The target was a DUF934 domain-containing protein from a Candidatus Competibacteraceae bacterium.

Target sequence: MRRIIKSRQLFDDNTHHLGLDDPLPLSPCTVPLARWLDEREQLCKHPTPVGVRLSASDDVKPLLPDLSALTLIALEFERFTDGRSYTQARLLRERYDYTGELRAVGAVLRDQLQFMERCGMDAFELSAHQDAADALKAFEQINIFFQPATAAPAALTRLRQRRSAAHI

Starting nanobody (VHH), numbered sequentially rather than by an antibody scheme: DVQLQASGGGSVQAGGSLRLSCVASQNLSSFELLGWYRQVPGSQRERVALILSGRPYYAGSVEGRFTISRDNAKNSIYLQMNNLKPEDSAVYYCRASRGGEYWGQGTQVTVSS

All structures and binding outcomes here were predicted from computer models, not measured.

## Trial 1: p.Arg95Ile

The binder's Arg95, in CDR3, lay against target Asp38, forming a salt bridge with it and a hydrogen bond to its backbone. The mutation p.Arg95Ile greatly weakened predicted binding relative to the starting design. The variant could not be placed reliably on the target. Isoleucine has neither a charge nor a side-chain hydrogen-bond donor, so it probably left the aspartate without an important partner.

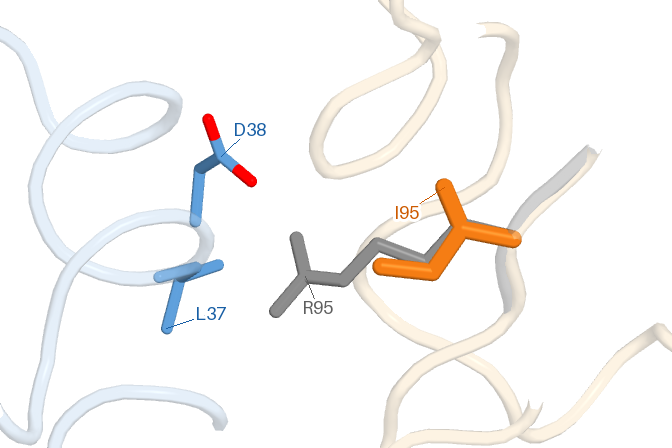
Close-up of p.Arg95Ile laid onto the earlier design's pose, with the old side chain in gray, the new one in orange and target Leu37 and Asp38 in blue. Here and below, any dashes link polar atoms that lie close in one sampled model; the text goes by what most predictions agree on, which may be fewer bonds.

## Trial 2: p.Leu52Tyr

In CDR2, the binder's Leu52 rested on a hydrophobic helical patch formed by target Leu33, Ala34 and Leu37. The models flagged p.Leu52Tyr as probably far looser than the running best. No dependable binding arrangement emerged, perhaps because the long, rigid ring did not fit against the helix.

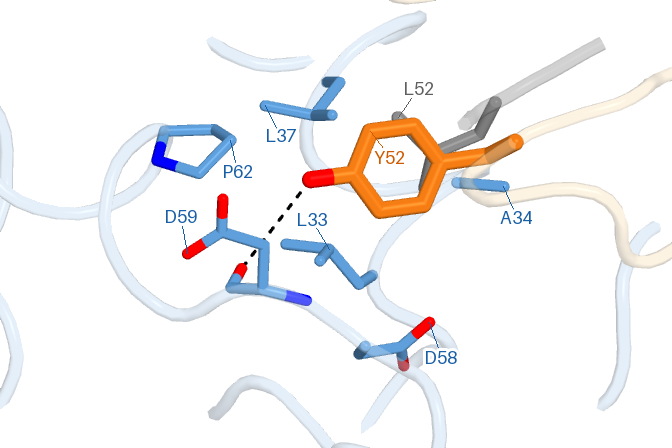
The p.Leu52Tyr site with target Leu33, Ala34, Leu37 and nearby residues.

## Trial 3: p.Arg95His

Histidine was tried next in place of the binder's Arg95, the salt-bridge partner of target Asp38. The mutation p.Arg95His was expected to weaken binding. His95 only grazed Asp38, and the binder's Arg47 lost its salt bridge to target Asp21. Histidine is shorter than arginine and mostly neutral at physiological pH, which likely made it a poor substitute.

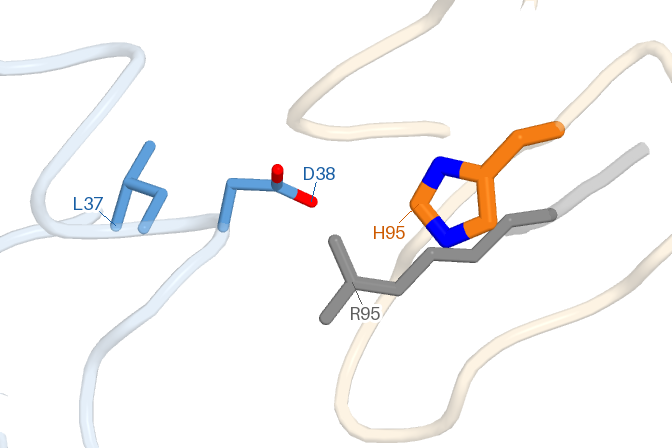
Close-up of p.Arg95His beside target Leu37 and Asp38.

## Trial 4: p.Tyr57Val

The ring of the binder's Tyr57, in CDR2, lay against target Ala34. When p.Tyr57Val was made, predicted binding went down sharply. The models gave no trustworthy complex. Alanine's small side chain leaves room for a broad ring to approach the helix, and valine was probably too short to cover that surface.

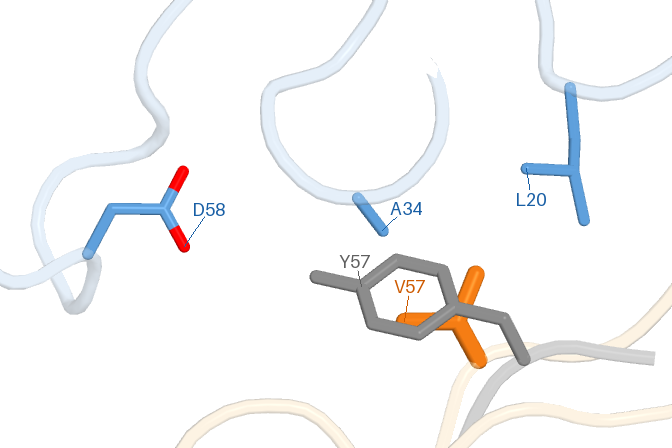
The p.Tyr57Val site with target Leu20, Ala34 and Asp58.

## Trial 5: p.Leu33Pro

The binder's own Leu33, in CDR1, touched target Leu37 and Asp38. The mutation p.Leu33Pro weakened predicted binding. Proline kept those contacts, but others shifted. The binder's Arg47, Leu50 and Ala59 came against target Arg35, Leu20 and Asp21, respectively, while Arg47 lost its salt bridge to Asp21. Proline's constrained backbone may have shifted the binder, trading a charge pair for less useful contacts.

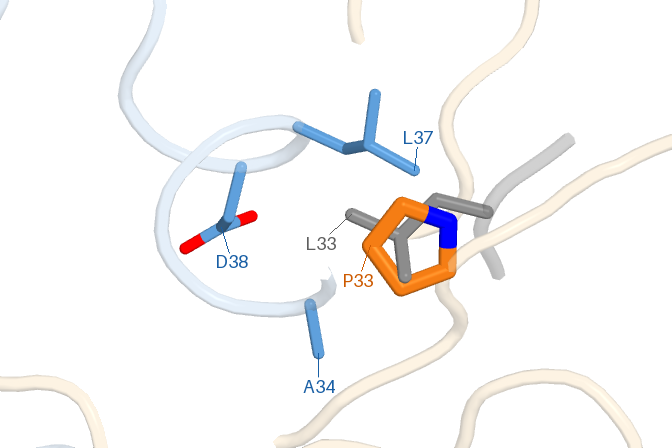
Close-up of p.Leu33Pro with target Ala34, Leu37 and Asp38.

## Trial 6: p.Arg55Lys

The binder's Arg55, in CDR2, made a hydrogen bond to Ser55 in a target loop. With p.Arg55Lys, the binder was predicted to be about indistinguishable from the running best. Lysine merely brushed target Ser55 and Ser57. Either the hydrogen bond contributed little, or another long, positive side chain was an adequate stand-in.

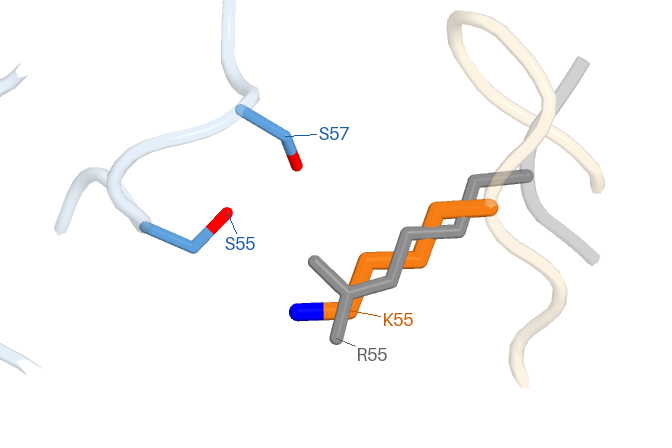
The p.Arg55Lys site beside target Ser55 and Ser57.

## Trial 7: p.Leu33Lys

The binder's Leu33, which sat against target Leu37 and Asp38, was changed to lysine. The mutation p.Leu33Lys was expected to weaken binding severely. The variant's position on the target was uncertain. Although a positive charge near Asp38 might look attractive, this site probably needed nonpolar contact with Leu37, which even proline had preserved.

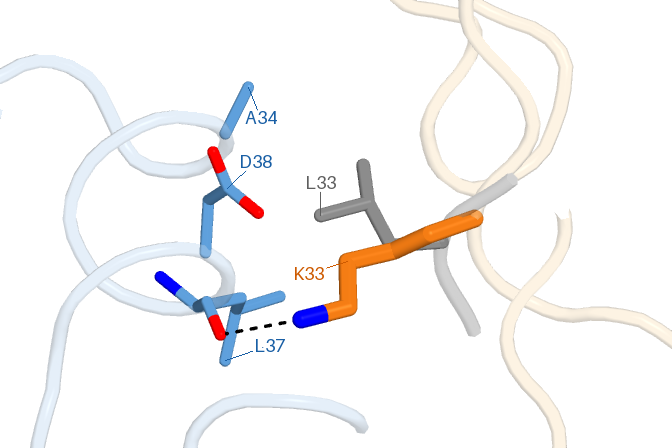
Close-up of p.Leu33Lys with target Ala34, Leu37 and Asp38.

## Trial 8: p.Tyr58His

The binder's Tyr58, in CDR2, made only glancing contact with target Leu20. When p.Tyr58His was made, predicted binding stayed about the same. Histidine skimmed target Leu20 and Asp21, suggesting that this position was too peripheral for the exchange of rings to matter.

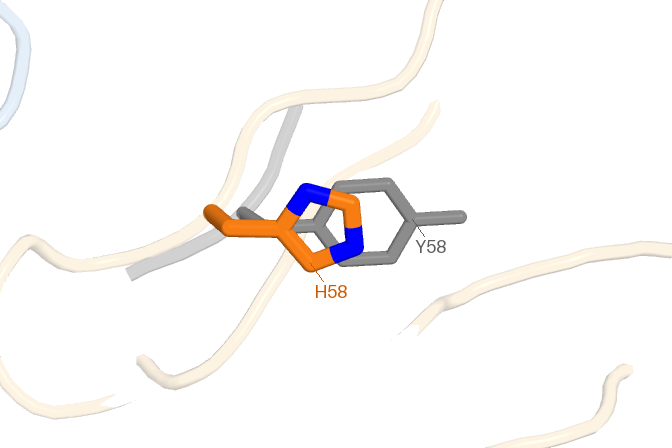
The p.Tyr58His site, with no target residue near enough to be drawn.

## Trial 9: p.Arg95Asn

Asparagine replaced the binder's Arg95, which had both a salt bridge and a backbone hydrogen bond with target Asp38. The mutation p.Arg95Asn greatly weakened predicted binding. No reliable complex was obtained. Asparagine can donate hydrogen bonds but is short and uncharged. Together with isoleucine and histidine, it suggested that this position needed arginine's reach and charge, and that polarity alone was not enough.

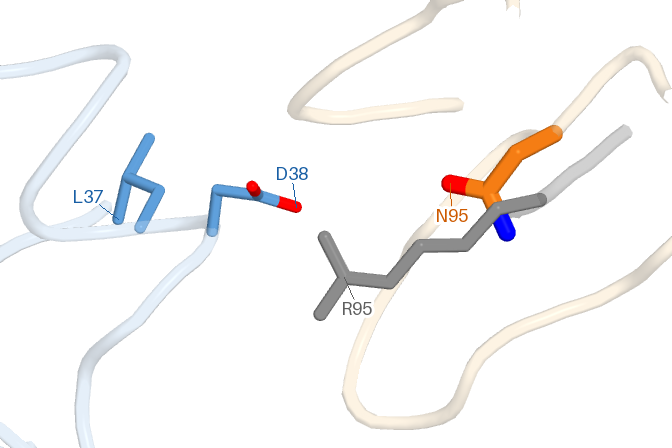
Close-up of p.Arg95Asn beside target Leu37 and Asp38.

## Trial 10: p.Leu50Ile

The binder's Leu50, in CDR2, nestled against target Ala34 and Asp38, which lie a helical turn apart. The models marked p.Leu50Ile as probably much looser than the running best. They could not settle on a placement for it. The two side chains are alike in size and hydrophobicity, so shape was the likely cause: isoleucine branches closer to the backbone and may not have fitted the same space.

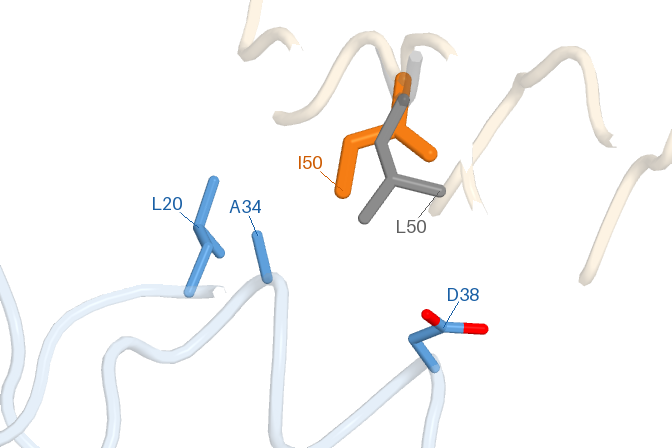
The p.Leu50Ile site with target Leu20, Ala34 and Asp38.

## Trial 11: p.Ser97Leu

The binder's Ser97, in CDR3, had no consistent contact with the target. The mutation p.Ser97Leu was expected to improve binding. The new leucine reached target Leu37, probably burying more of that residue's nonpolar surface than the small, polar serine could. This variant replaced the starting design as the running best, and p.Ser97Leu was carried forward.

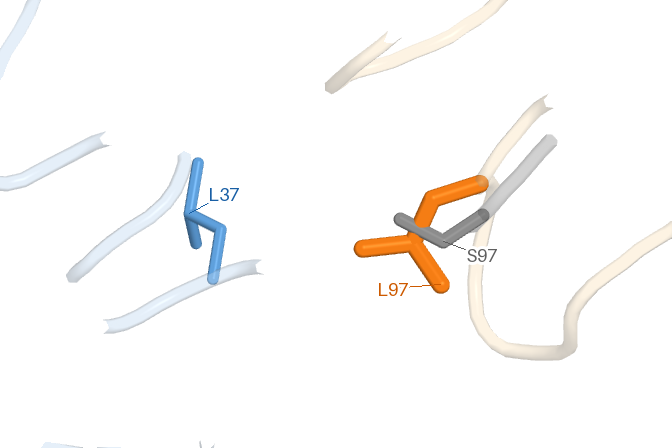
Close-up of p.Ser97Leu beside target Leu37.

## Trial 12: p.Glu101Asp

The binder's Glu101, also in CDR3, made no lasting contact with the target. When p.Glu101Asp was added to the running best, predicted binding went down. Aspartate kept the negative charge and likewise stayed clear of the target, so the contacts did not explain the loss.

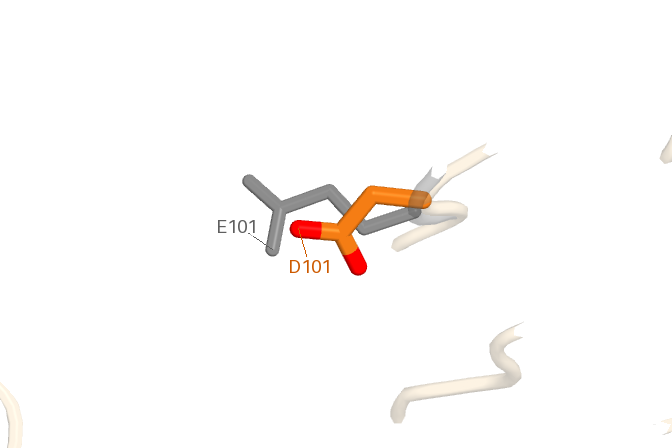
The p.Glu101Asp site, with no target residue within drawing range.

## Trial 13: p.Tyr57Asn

In the running best, the binder's Tyr57 touched both target Leu20 and Ala34. The mutation p.Tyr57Asn weakened predicted binding by a large margin. Asparagine kept Leu20 but lost Ala34. The binder's Leu97 also came away from target Leu37, and its Arg47 lost the salt bridge to target Asp21. New contacts of binder Arg47, Leu50 and Ala59 with target Glu39, Leu20 and Asp21, respectively, did not compensate. As with valine, a smaller side chain seemed unable to replace the ring's support at Ala34.

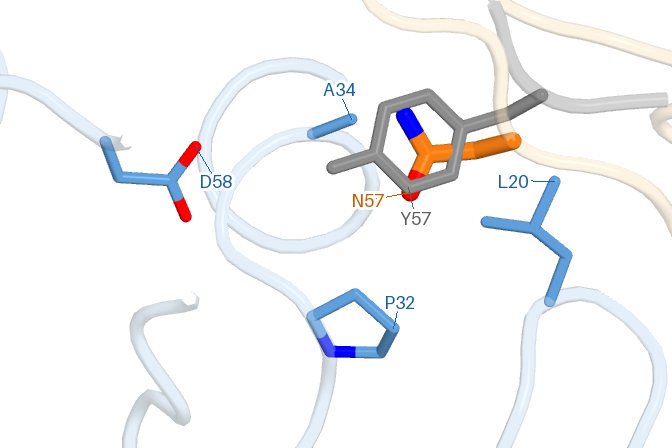
Close-up of p.Tyr57Asn with target Leu20, Pro32, Ala34 and Asp58.

## Trial 14: p.Leu52Val

The binder's Leu52 now rested against target Leu33 and Ala34. The models flagged p.Leu52Val as probably tighter than the running best. Valine kept those contacts and the binder's Arg55 gained a hydrogen bond to target Ser57, although the binder's Leu33 lost a contact with target Ala34. The shorter side chain may have let CDR2 sit more comfortably on the helix, consistent with the poor result for bulky tyrosine. The mutation was kept alongside p.Ser97Leu in the new running best.

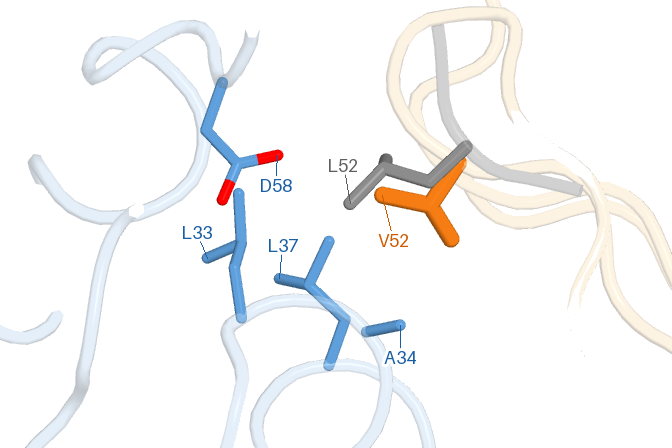
The p.Leu52Val site with target Leu33, Ala34, Leu37 and Asp58.

## Trial 15: p.Val52Trp

The binder's new Val52, in contact with target Leu33 and Ala34, was exchanged for tryptophan. The mutation p.Val52Trp was expected to weaken binding drastically. As with tyrosine, the models found no convincing way to seat the binder. Tryptophan is hydrophobic too, so its bulk was the likely problem.

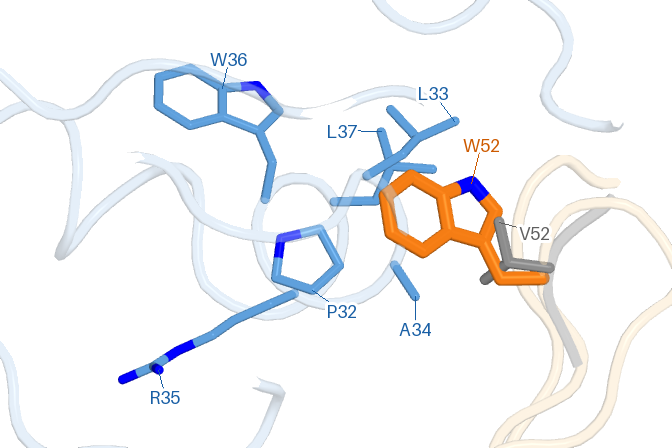
Close-up of p.Val52Trp laid onto the earlier design's pose, with target residues Pro32 through Leu37.

## Trial 16: p.Glu32Trp

The binder's Glu32, in CDR1, leaned on target Pro62. When p.Glu32Trp was made, predicted binding was essentially unchanged. Tryptophan also lay against Pro62. The binder's Ser53 gained a hydrogen bond to target Asp58, while its Arg55 lost the one to target Ser57. These changes may have offset each other, and the mutation was not carried forward.

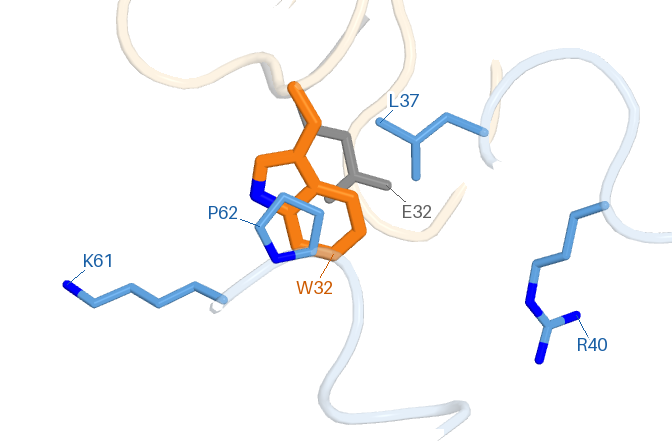
The p.Glu32Trp site with target Leu37, Arg40, Lys61 and Pro62.

## The final design and the target's preferences

The best design overall was p.Leu52Val/p.Ser97Leu. It had a confidently modelled interface and was predicted to bind far better than the starting nanobody.

Final sequence: DVQLQASGGGSVQAGGSLRLSCVASQNLSSFELLGWYRQVPGSQRERVALIVSGRPYYAGSVEGRFTISRDNAKNSIYLQMNNLKPEDSAVYYCRALRGGEYWGQGTQVTVSS

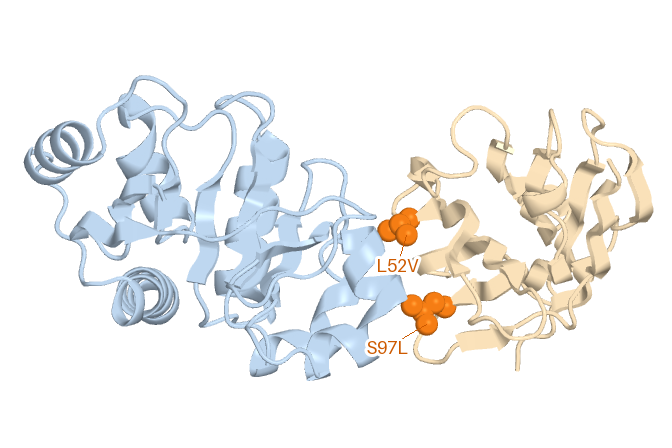
The final complex, with the target in pale blue, the binder in pale orange and the mutated side chains, Val52 and Leu97, as orange spheres.

The predictions favored a binder that met the target's acidic residues with long, positive side chains. Target Asp38 was central, forming salt bridges with binder Arg95 and Arg47 and a hydrogen bond with binder Tyr37. Every replacement tried for Arg95 lowered predicted binding. Arg47 also paired with target Asp21 and Glu39, despite lying near the like-charged target Arg35, and the backbone of binder Gly60 hydrogen-bonded to Asp21. Tyr37, Arg47 and Gly60 were never mutated, so their importance was inferred only from their contacts.

On the adjoining hydrophobic patch of target Leu33, Ala34 and Leu37, the predictions favored closely fitted side chains. In the binder, these were leucines at 33 and 97 against Leu37, leucine at 50 and a tyrosine ring at 57 against Ala34, and a compact valine at 52 against Leu33 and Ala34. Binder positions 32, 55 and 58 each tolerated the one alternative tried.

The models argued against short, uncharged residues at binder position 95, large aromatics at 52, valine or asparagine at 57, and lysine or proline at 33. Even conservative exchanges could lower predicted binding, as isoleucine did at 50 and aspartate did at 101.